The target was a bacterial protein containing a type-2 cupin domain.

Target sequence: MLPLITPASEVEATPIGAAKNTSMQVLIPPSAADNFIMRRITIKAGGSMPNHTNSVEHEQYVLSGSAEVGIGDKMYQAKQDDVLLIPAGVPHWYKASADEDYIFLCLIPNKKDIITLVDAS

The starting point was a 68-residue helical minibinder: DLLDRAMDNVEHNVKKGQTPEEIIMAIEIFLVQYAGKALSEDDKERIHTALEQGDFESIRQILENVLQ

Modelled complex:
Amino acid sequence: MLPLITPASEVEATPIGAAKNTSMQVLIPPSAADNFIMRRITIKAGGSMPNHTNSVEHEQYVLSGSAEVGIGDKMYQAKQDDVLLIPAGVPHWYKASADEDYIFLCLIPNKKDIITLVDAS
Amino acid sequence: DLLDRAMDNVEHNVKKGQTPEEIIMAIEIFLVQYAGKALSEDDKERIHTALEQGDFESIRQILENVLQ
Repeated sequence: MLPLITPASEVEATPIGAAKNTSMQVLIPPSAADNFIMRRITIKAGGSMPNHTNSVEHEQYVLSGSAEVGIGDKMYQAKQDDVLLIPAGVPHWYKASADEDYIFLCLIPNKKDIITLVDAS
Repeated sequence: DLLDRAMDNVEHNVKKGQTPEEIIMAIEIFLVQYAGKALSEDDKERIHTALEQGDFESIRQILENVLQ
């Protein structure tokens, strides 16, 4: 494992085809570190991610903006400087506010993950 | 091995009875999330056809090419 210091702005953002106006940068990839993967997700104003589960937990830090976030059967308002824990297997979705982009760090374990869509109606 | 993990995810969702569209959406999330890669429209059409035919080897080959 080698040390890494890189501006996040130099990491390419890849659109998520399953989402609306959403992109992700893999900041610290599974090839670089044994235990954690660090990503920065941008959901542009009015964008969204569909309801889905992962078999791994997510730890998140909101860098900027605000969103409605569904976690399980509840809805939350998330805003800059909030932290979120999404337990493994729990359905979650995101809707960025209409006014500004929702940008957050997301850390997940570097292990097998099963991603499943939920209620795609 | 990301390819093996991706194929495990595909096979899991097929057994769960997800539609081809749902399975492709999960693949799209997986590839961006772990590799920063996206499916082309041609890749999505080929995967959709392979899912309808139960042709997992074709899906594996497509994902292998994307992950390179």

The site combined strands and loops. Target residues K111 to L117 offered backbone hydrogen-bonding groups and hydrophobic side chains, and were met by the binder's first two helices. Helix 2 also reached the target's T14–A18 loop and strand residues M24, I37 and R39.

All structures and changes in binding were computed, not measured. Each design was compared with the template, the best sequence up to that point.

## Design 1: N13->Q/A26->S

In helix 1, binder N13 hydrogen-bonded to target T116 and the I115 backbone; in helix 2, A26 rested against target I115. Predicted affinity decreased. Glutamine kept those bonds, and serine added one to the I115 backbone. Burying a hydroxyl or fitting a longer amide may have cost more than that bond returned.

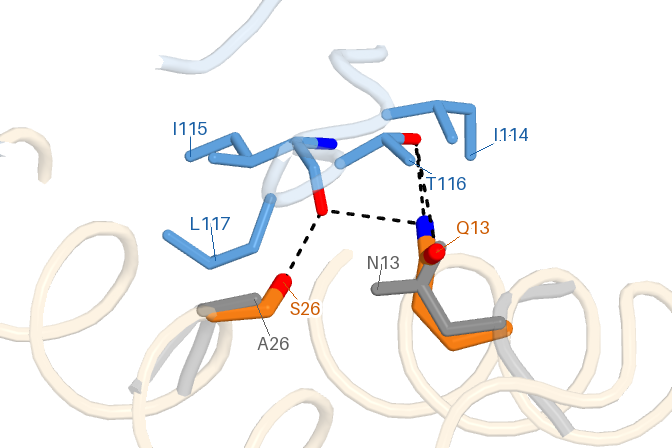
N13->Q/A26->S beside target I115 and T116, with old side chains gray, new ones orange and target residues blue. The close-ups each come from a single predicted structure, whose polar contacts are dashed; only those that persist from model to model count as bonds in the text.

## Design 2: R5->I

Binder R5, in helix 1, hydrogen-bonded to target N110 and the K111 backbone. Predicted affinity was essentially unchanged, so the template stayed. Isoleucine leaned on target K112 instead, suggesting that the arginine's bonds were replaceable.

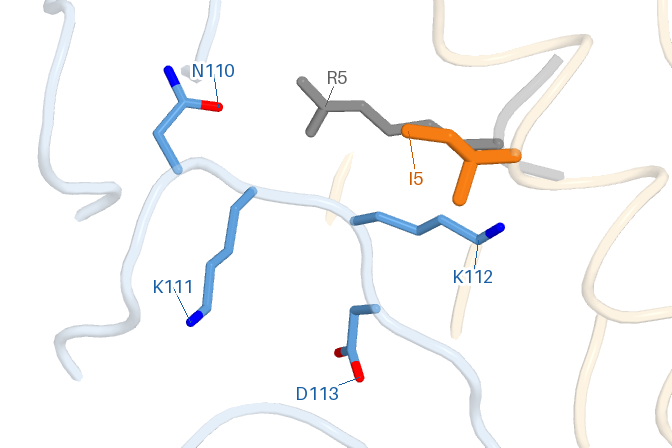
R5->I beside target N110 to D113.

## Design 3: Q18->L/E28->T

Binder Q18, in the loop after helix 1, bonded to the backbone of target L117, and E28, in helix 2, to that of target A18. The pair was computed to be strongly unfavorable. Leucine still touched target T116 and threonine target G17, but the hydrogen bonds disappeared, probably loosening both regions.

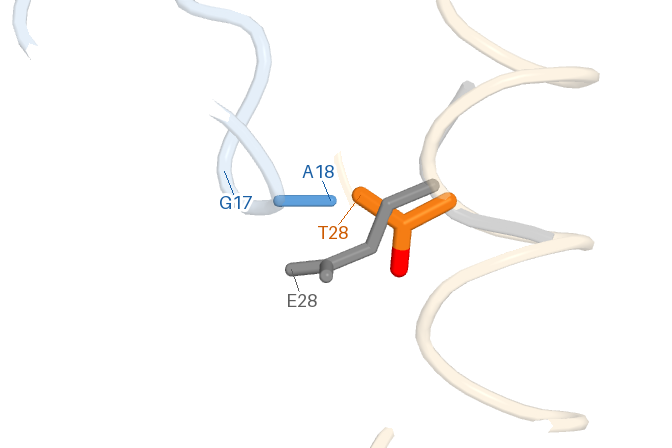
E28->T beside target G17 and A18.

## Design 4: A26->R/K37->S

Binder A26 sat against target I115, while K37, in a loop, only grazed target T14. Predicted affinity decreased sharply, and no reliable bound structure emerged. Arginine may have been too large for alanine's space, although the substitutions were not separated.

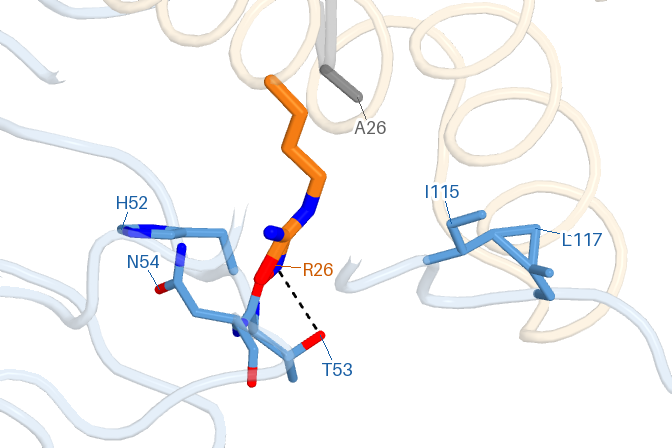
A26->R near target H52, N54, I115 and L117.

## Design 5: I29->E/F30->L

These helix 2 residues both contacted target I115, and I29 also reached target A18. The result was a large decrease in predicted affinity. Both replacements still met I115, and leucine added target D113, but glutamate lost A18. A charge in this hydrophobic patch was a plausible cause, though leucine could have contributed.

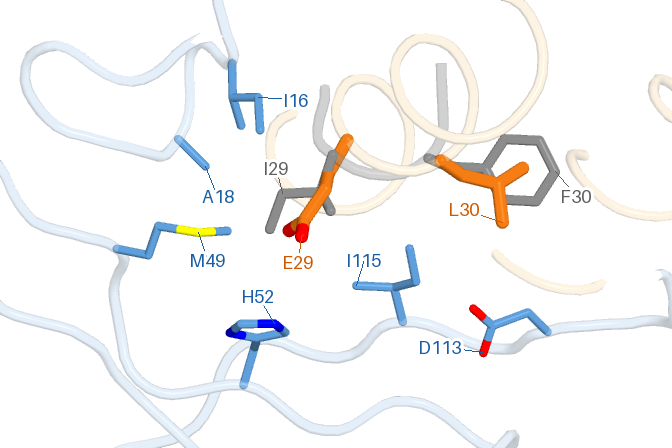
I29->E/F30->L near target A18, D113 and I115.

## Design 6: N9->Q/Y34->S

Binder N9, in helix 1, touched target I114 and I115 and bonded to the latter's backbone. Y34, in helix 2, lay against target I37 and I108 and bonded to D113. Changing both was computed to be highly unfavorable. Glutamine kept the backbone bond, but serine lost the tyrosine's contacts. Either the vacated space or the longer amide might have been responsible.

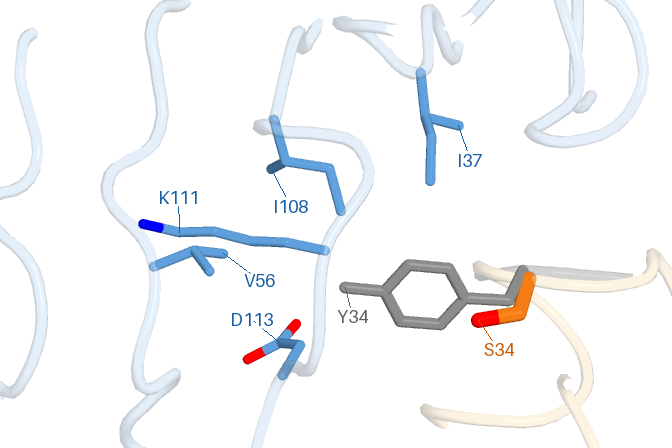
Y34->S near target I37, I108 and D113.

## Design 7: N9->D

Here binder N9, the neighbor of target I114 and I115, changed alone. Predicted affinity decreased. Aspartate still bonded to the I115 backbone but lost the packing against both isoleucines. A neutral amide probably suited this spot better, since a carboxylate is costlier to strip of water.

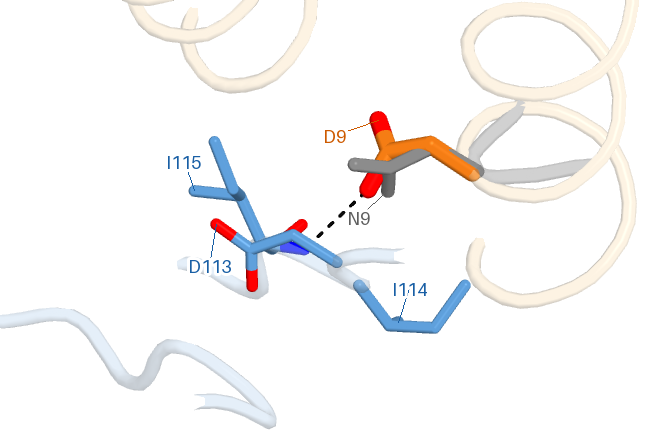
N9->D beside target D113 to I115.

## Design 8: N13->K

Lysine replaced the binder amide that bonded to target I115 and T116. The substitution was computed to be very unfavorable, and the binder could not be placed with confidence. Lysine is long and cannot accept hydrogen bonds, so it likely could not reproduce asparagine's pairing with the strand.

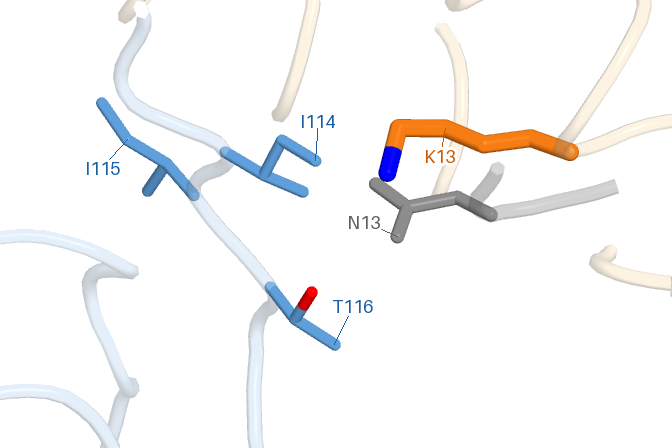
N13->K beside target I114 to T116.

## Design 9: K16->R/I29->A

Binder K16, in helix 1, touched target T116, and I29 bridged target A18 and I115. Predicted affinity decreased steeply. Arginine preserved the T116 contact, whereas alanine scarcely reached I115. Together with design 5, this suggested a need for hydrophobic bulk at position 29, though neither design isolated it.

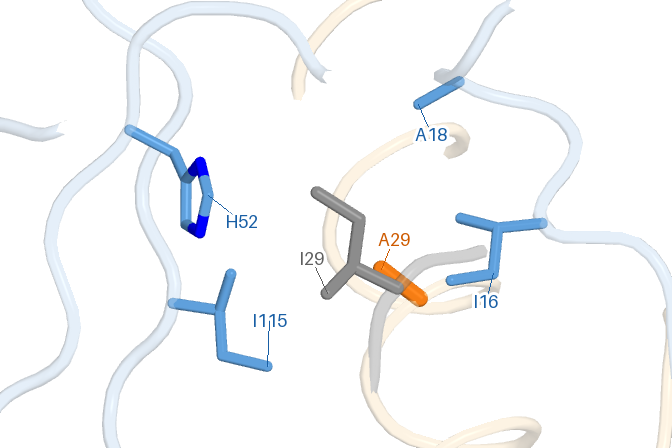
I29->A near target A18 and I115.

## Design 10: V32->M

In helix 2, binder V32 nestled among target T14, I16 and M24. Methionine was computed to be strongly unfavorable. It kept those neighbors and added target P15, so the contacts did not explain the loss. Perhaps compact valine fitted with less strain.

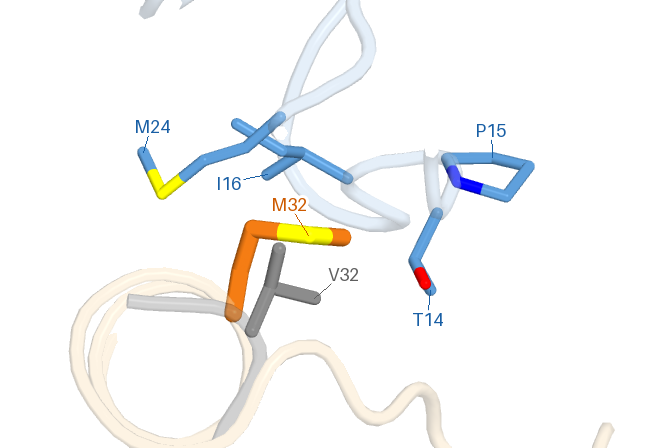
V32->M among target T14, P15, I16 and M24.

## Design 11: Q33->G

Binder Q33, in helix 2, lay against target M24 and R39. Predicted affinity increased, and this design became the template. The glycine backbone hydrogen-bonded to R39, and binder N9 gained a bond to the target's D113 backbone, although binder V32 lost touch with M24. Removing the side chain may have let the helix settle more comfortably.

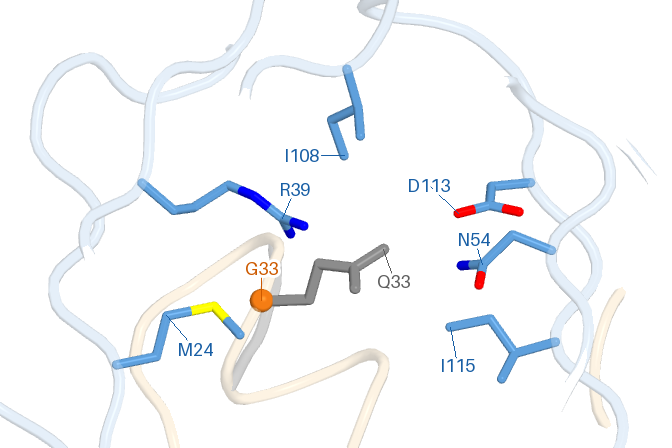
Q33->G near target M24, R39 and D113.

## Design 12: L2->F

At the start of helix 1, binder L2 touched target P30. Against the new template, predicted affinity decreased. Phenylalanine kept that contact, but elsewhere binder R5 lost its hold on target K111 while helix 2 gained some packing. The larger ring may have shifted the binder unhelpfully.

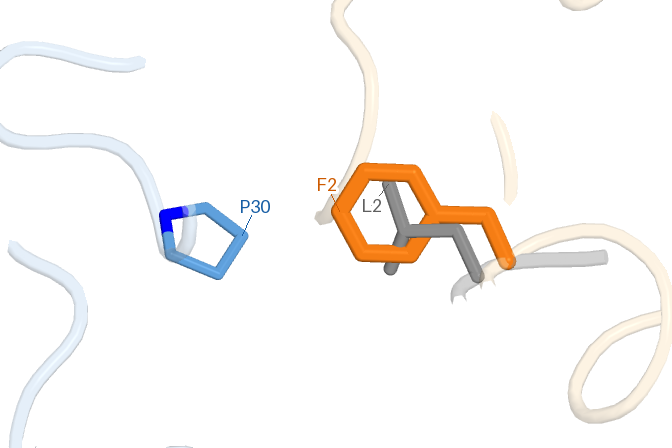
L2->F beside target P30.

## Design 13: E28->L/G33->L

Binder E28 bonded to the target's A18 backbone, and the backbone of binder G33 to target R39. The two leucines were computed to be highly unfavorable. L28 rested on target G17 and A18, and L33 on target M24 and R39, but those hydrogen bonds vanished, as did the one from binder N9 to target D113. Nonpolar contact apparently could not compensate.

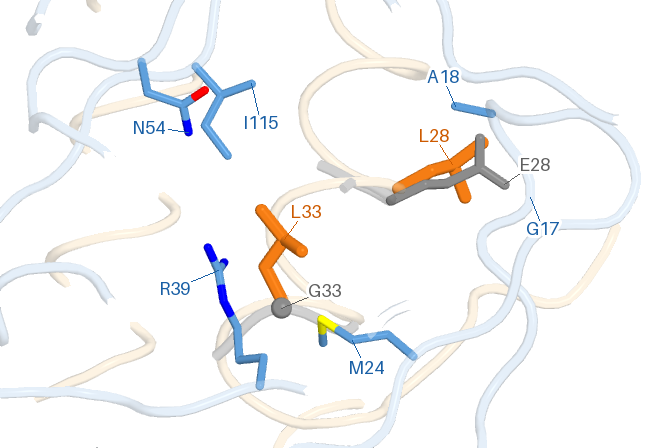
E28->L/G33->L near target G17, A18, M24 and R39.

## Design 14: F30->W

Binder F30, in helix 2, leaned on target I115. Predicted affinity held about level, and the substitution was not kept. Tryptophan retained I115 and bonded to the target's D113 backbone, while binder R5 and N9 gave up bonds to target K111 and D113, respectively. Gains and losses may have cancelled.

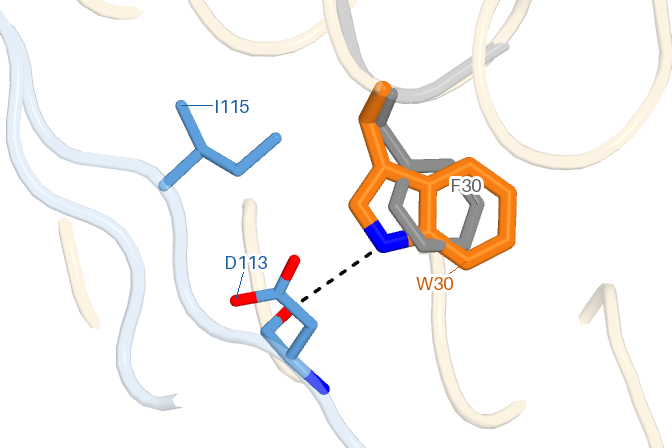
F30->W beside target D113 and I115.

## Design 15: N9->Y

In this template, binder N9 bridged the backbones of target D113 and I115. Predicted affinity decreased greatly with tyrosine, leaving no dependable model of the complex. The ring was probably too bulky for a position so close to the target's main chain.

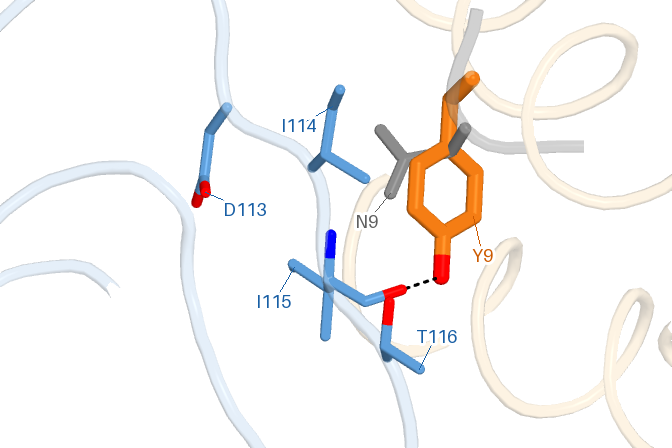
N9->Y beside target D113 to T116.

## Design 16: E28->N

Binder E28, which lay along target G17 and A18 and bonded to the A18 backbone, now changed alone. Asparagine was computed to be unfavorable. It only brushed the loop, and binder M25 lost contact with target P50. The shorter side chain seemed unable to span the gap.

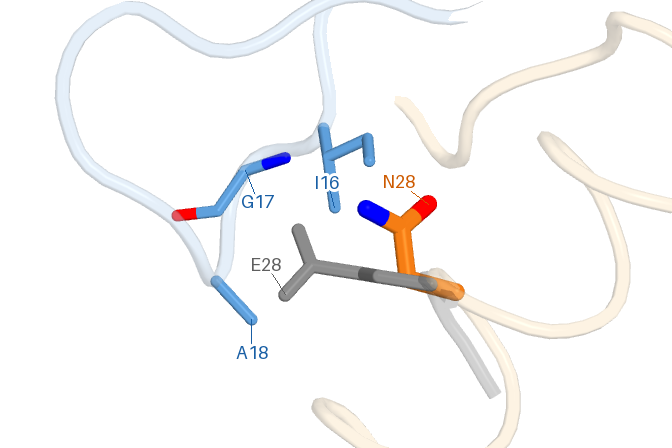
E28->N beside target I16, G17 and A18.

## Design 17: E28->F

Phenylalanine next replaced the same glutamate, the partner of the target's A18 backbone. Predicted affinity decreased. The ring reached target I16 and G17 but could not form the hydrogen bond. Every replacement at position 28 lost that bond, making it the likeliest shared explanation.

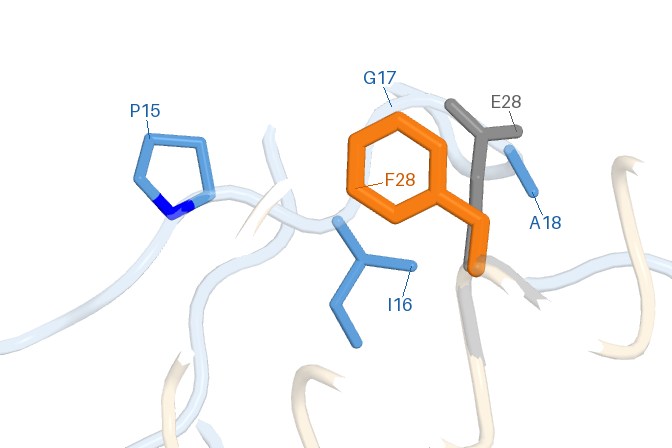
E28->F beside target P15 to A18.

## Design 18: R5->E/Y34->K

Binder R5 bonded to target N110 and K111, while Y34 contacted target I37, I108 and D113. The pair was computed to be favorable and was carried forward. Glutamate lay against target K112 and bonded to the D113 backbone; lysine kept target I37 and bonded to the K111 backbone. The new charges may have complemented the target's K112 and D113, but neither substitution could be credited alone.

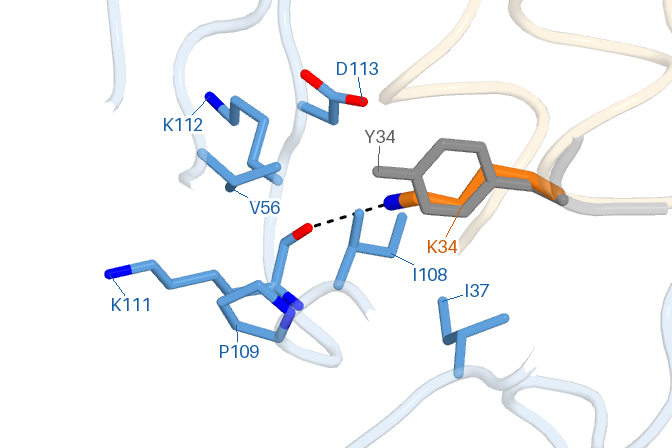
Y34->K near target I37, I108, K111 and D113.

## What the predictions favored

The best design overall was design 18, which carried R5->E/Q33->G/Y34->K and had higher predicted affinity than the start.

Final sequence: DLLDEAMDNVEHNVKKGQTPEEIIMAIEIFLVGKAGKALSEDDKERIHTALEQGDFESIRQILENVLQ

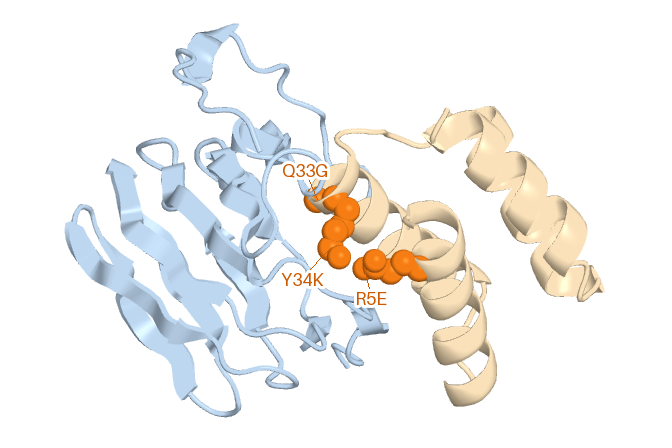
The final complex, with the target pale blue, the binder pale orange and the side chains changed by R5->E/Q33->G/Y34->K as orange spheres.

The predictions favored a binder that hydrogen-bonded to the target's backbone. Short, neutral amides at binder positions 9 and 13 paired with target D113 to T116, binder Q18 continued the pattern at target L117, and glutamate at 28 reached target A18.

Around target I115, the favored binder residues were nonpolar: a small alanine at 26, a bulky isoleucine at 29 and an aromatic ring at 30, though the evidence for 26 and 29 came from paired substitutions. Compact valine suited position 32, glycine suited 33, and glutamate at 5 with lysine at 34 was favored as a combination.

The predictions argued against charge or bulk at 9 and 13, a longer side chain at 32, a ring at 2, and trading the hydrogen bond at 28 for hydrophobic contact.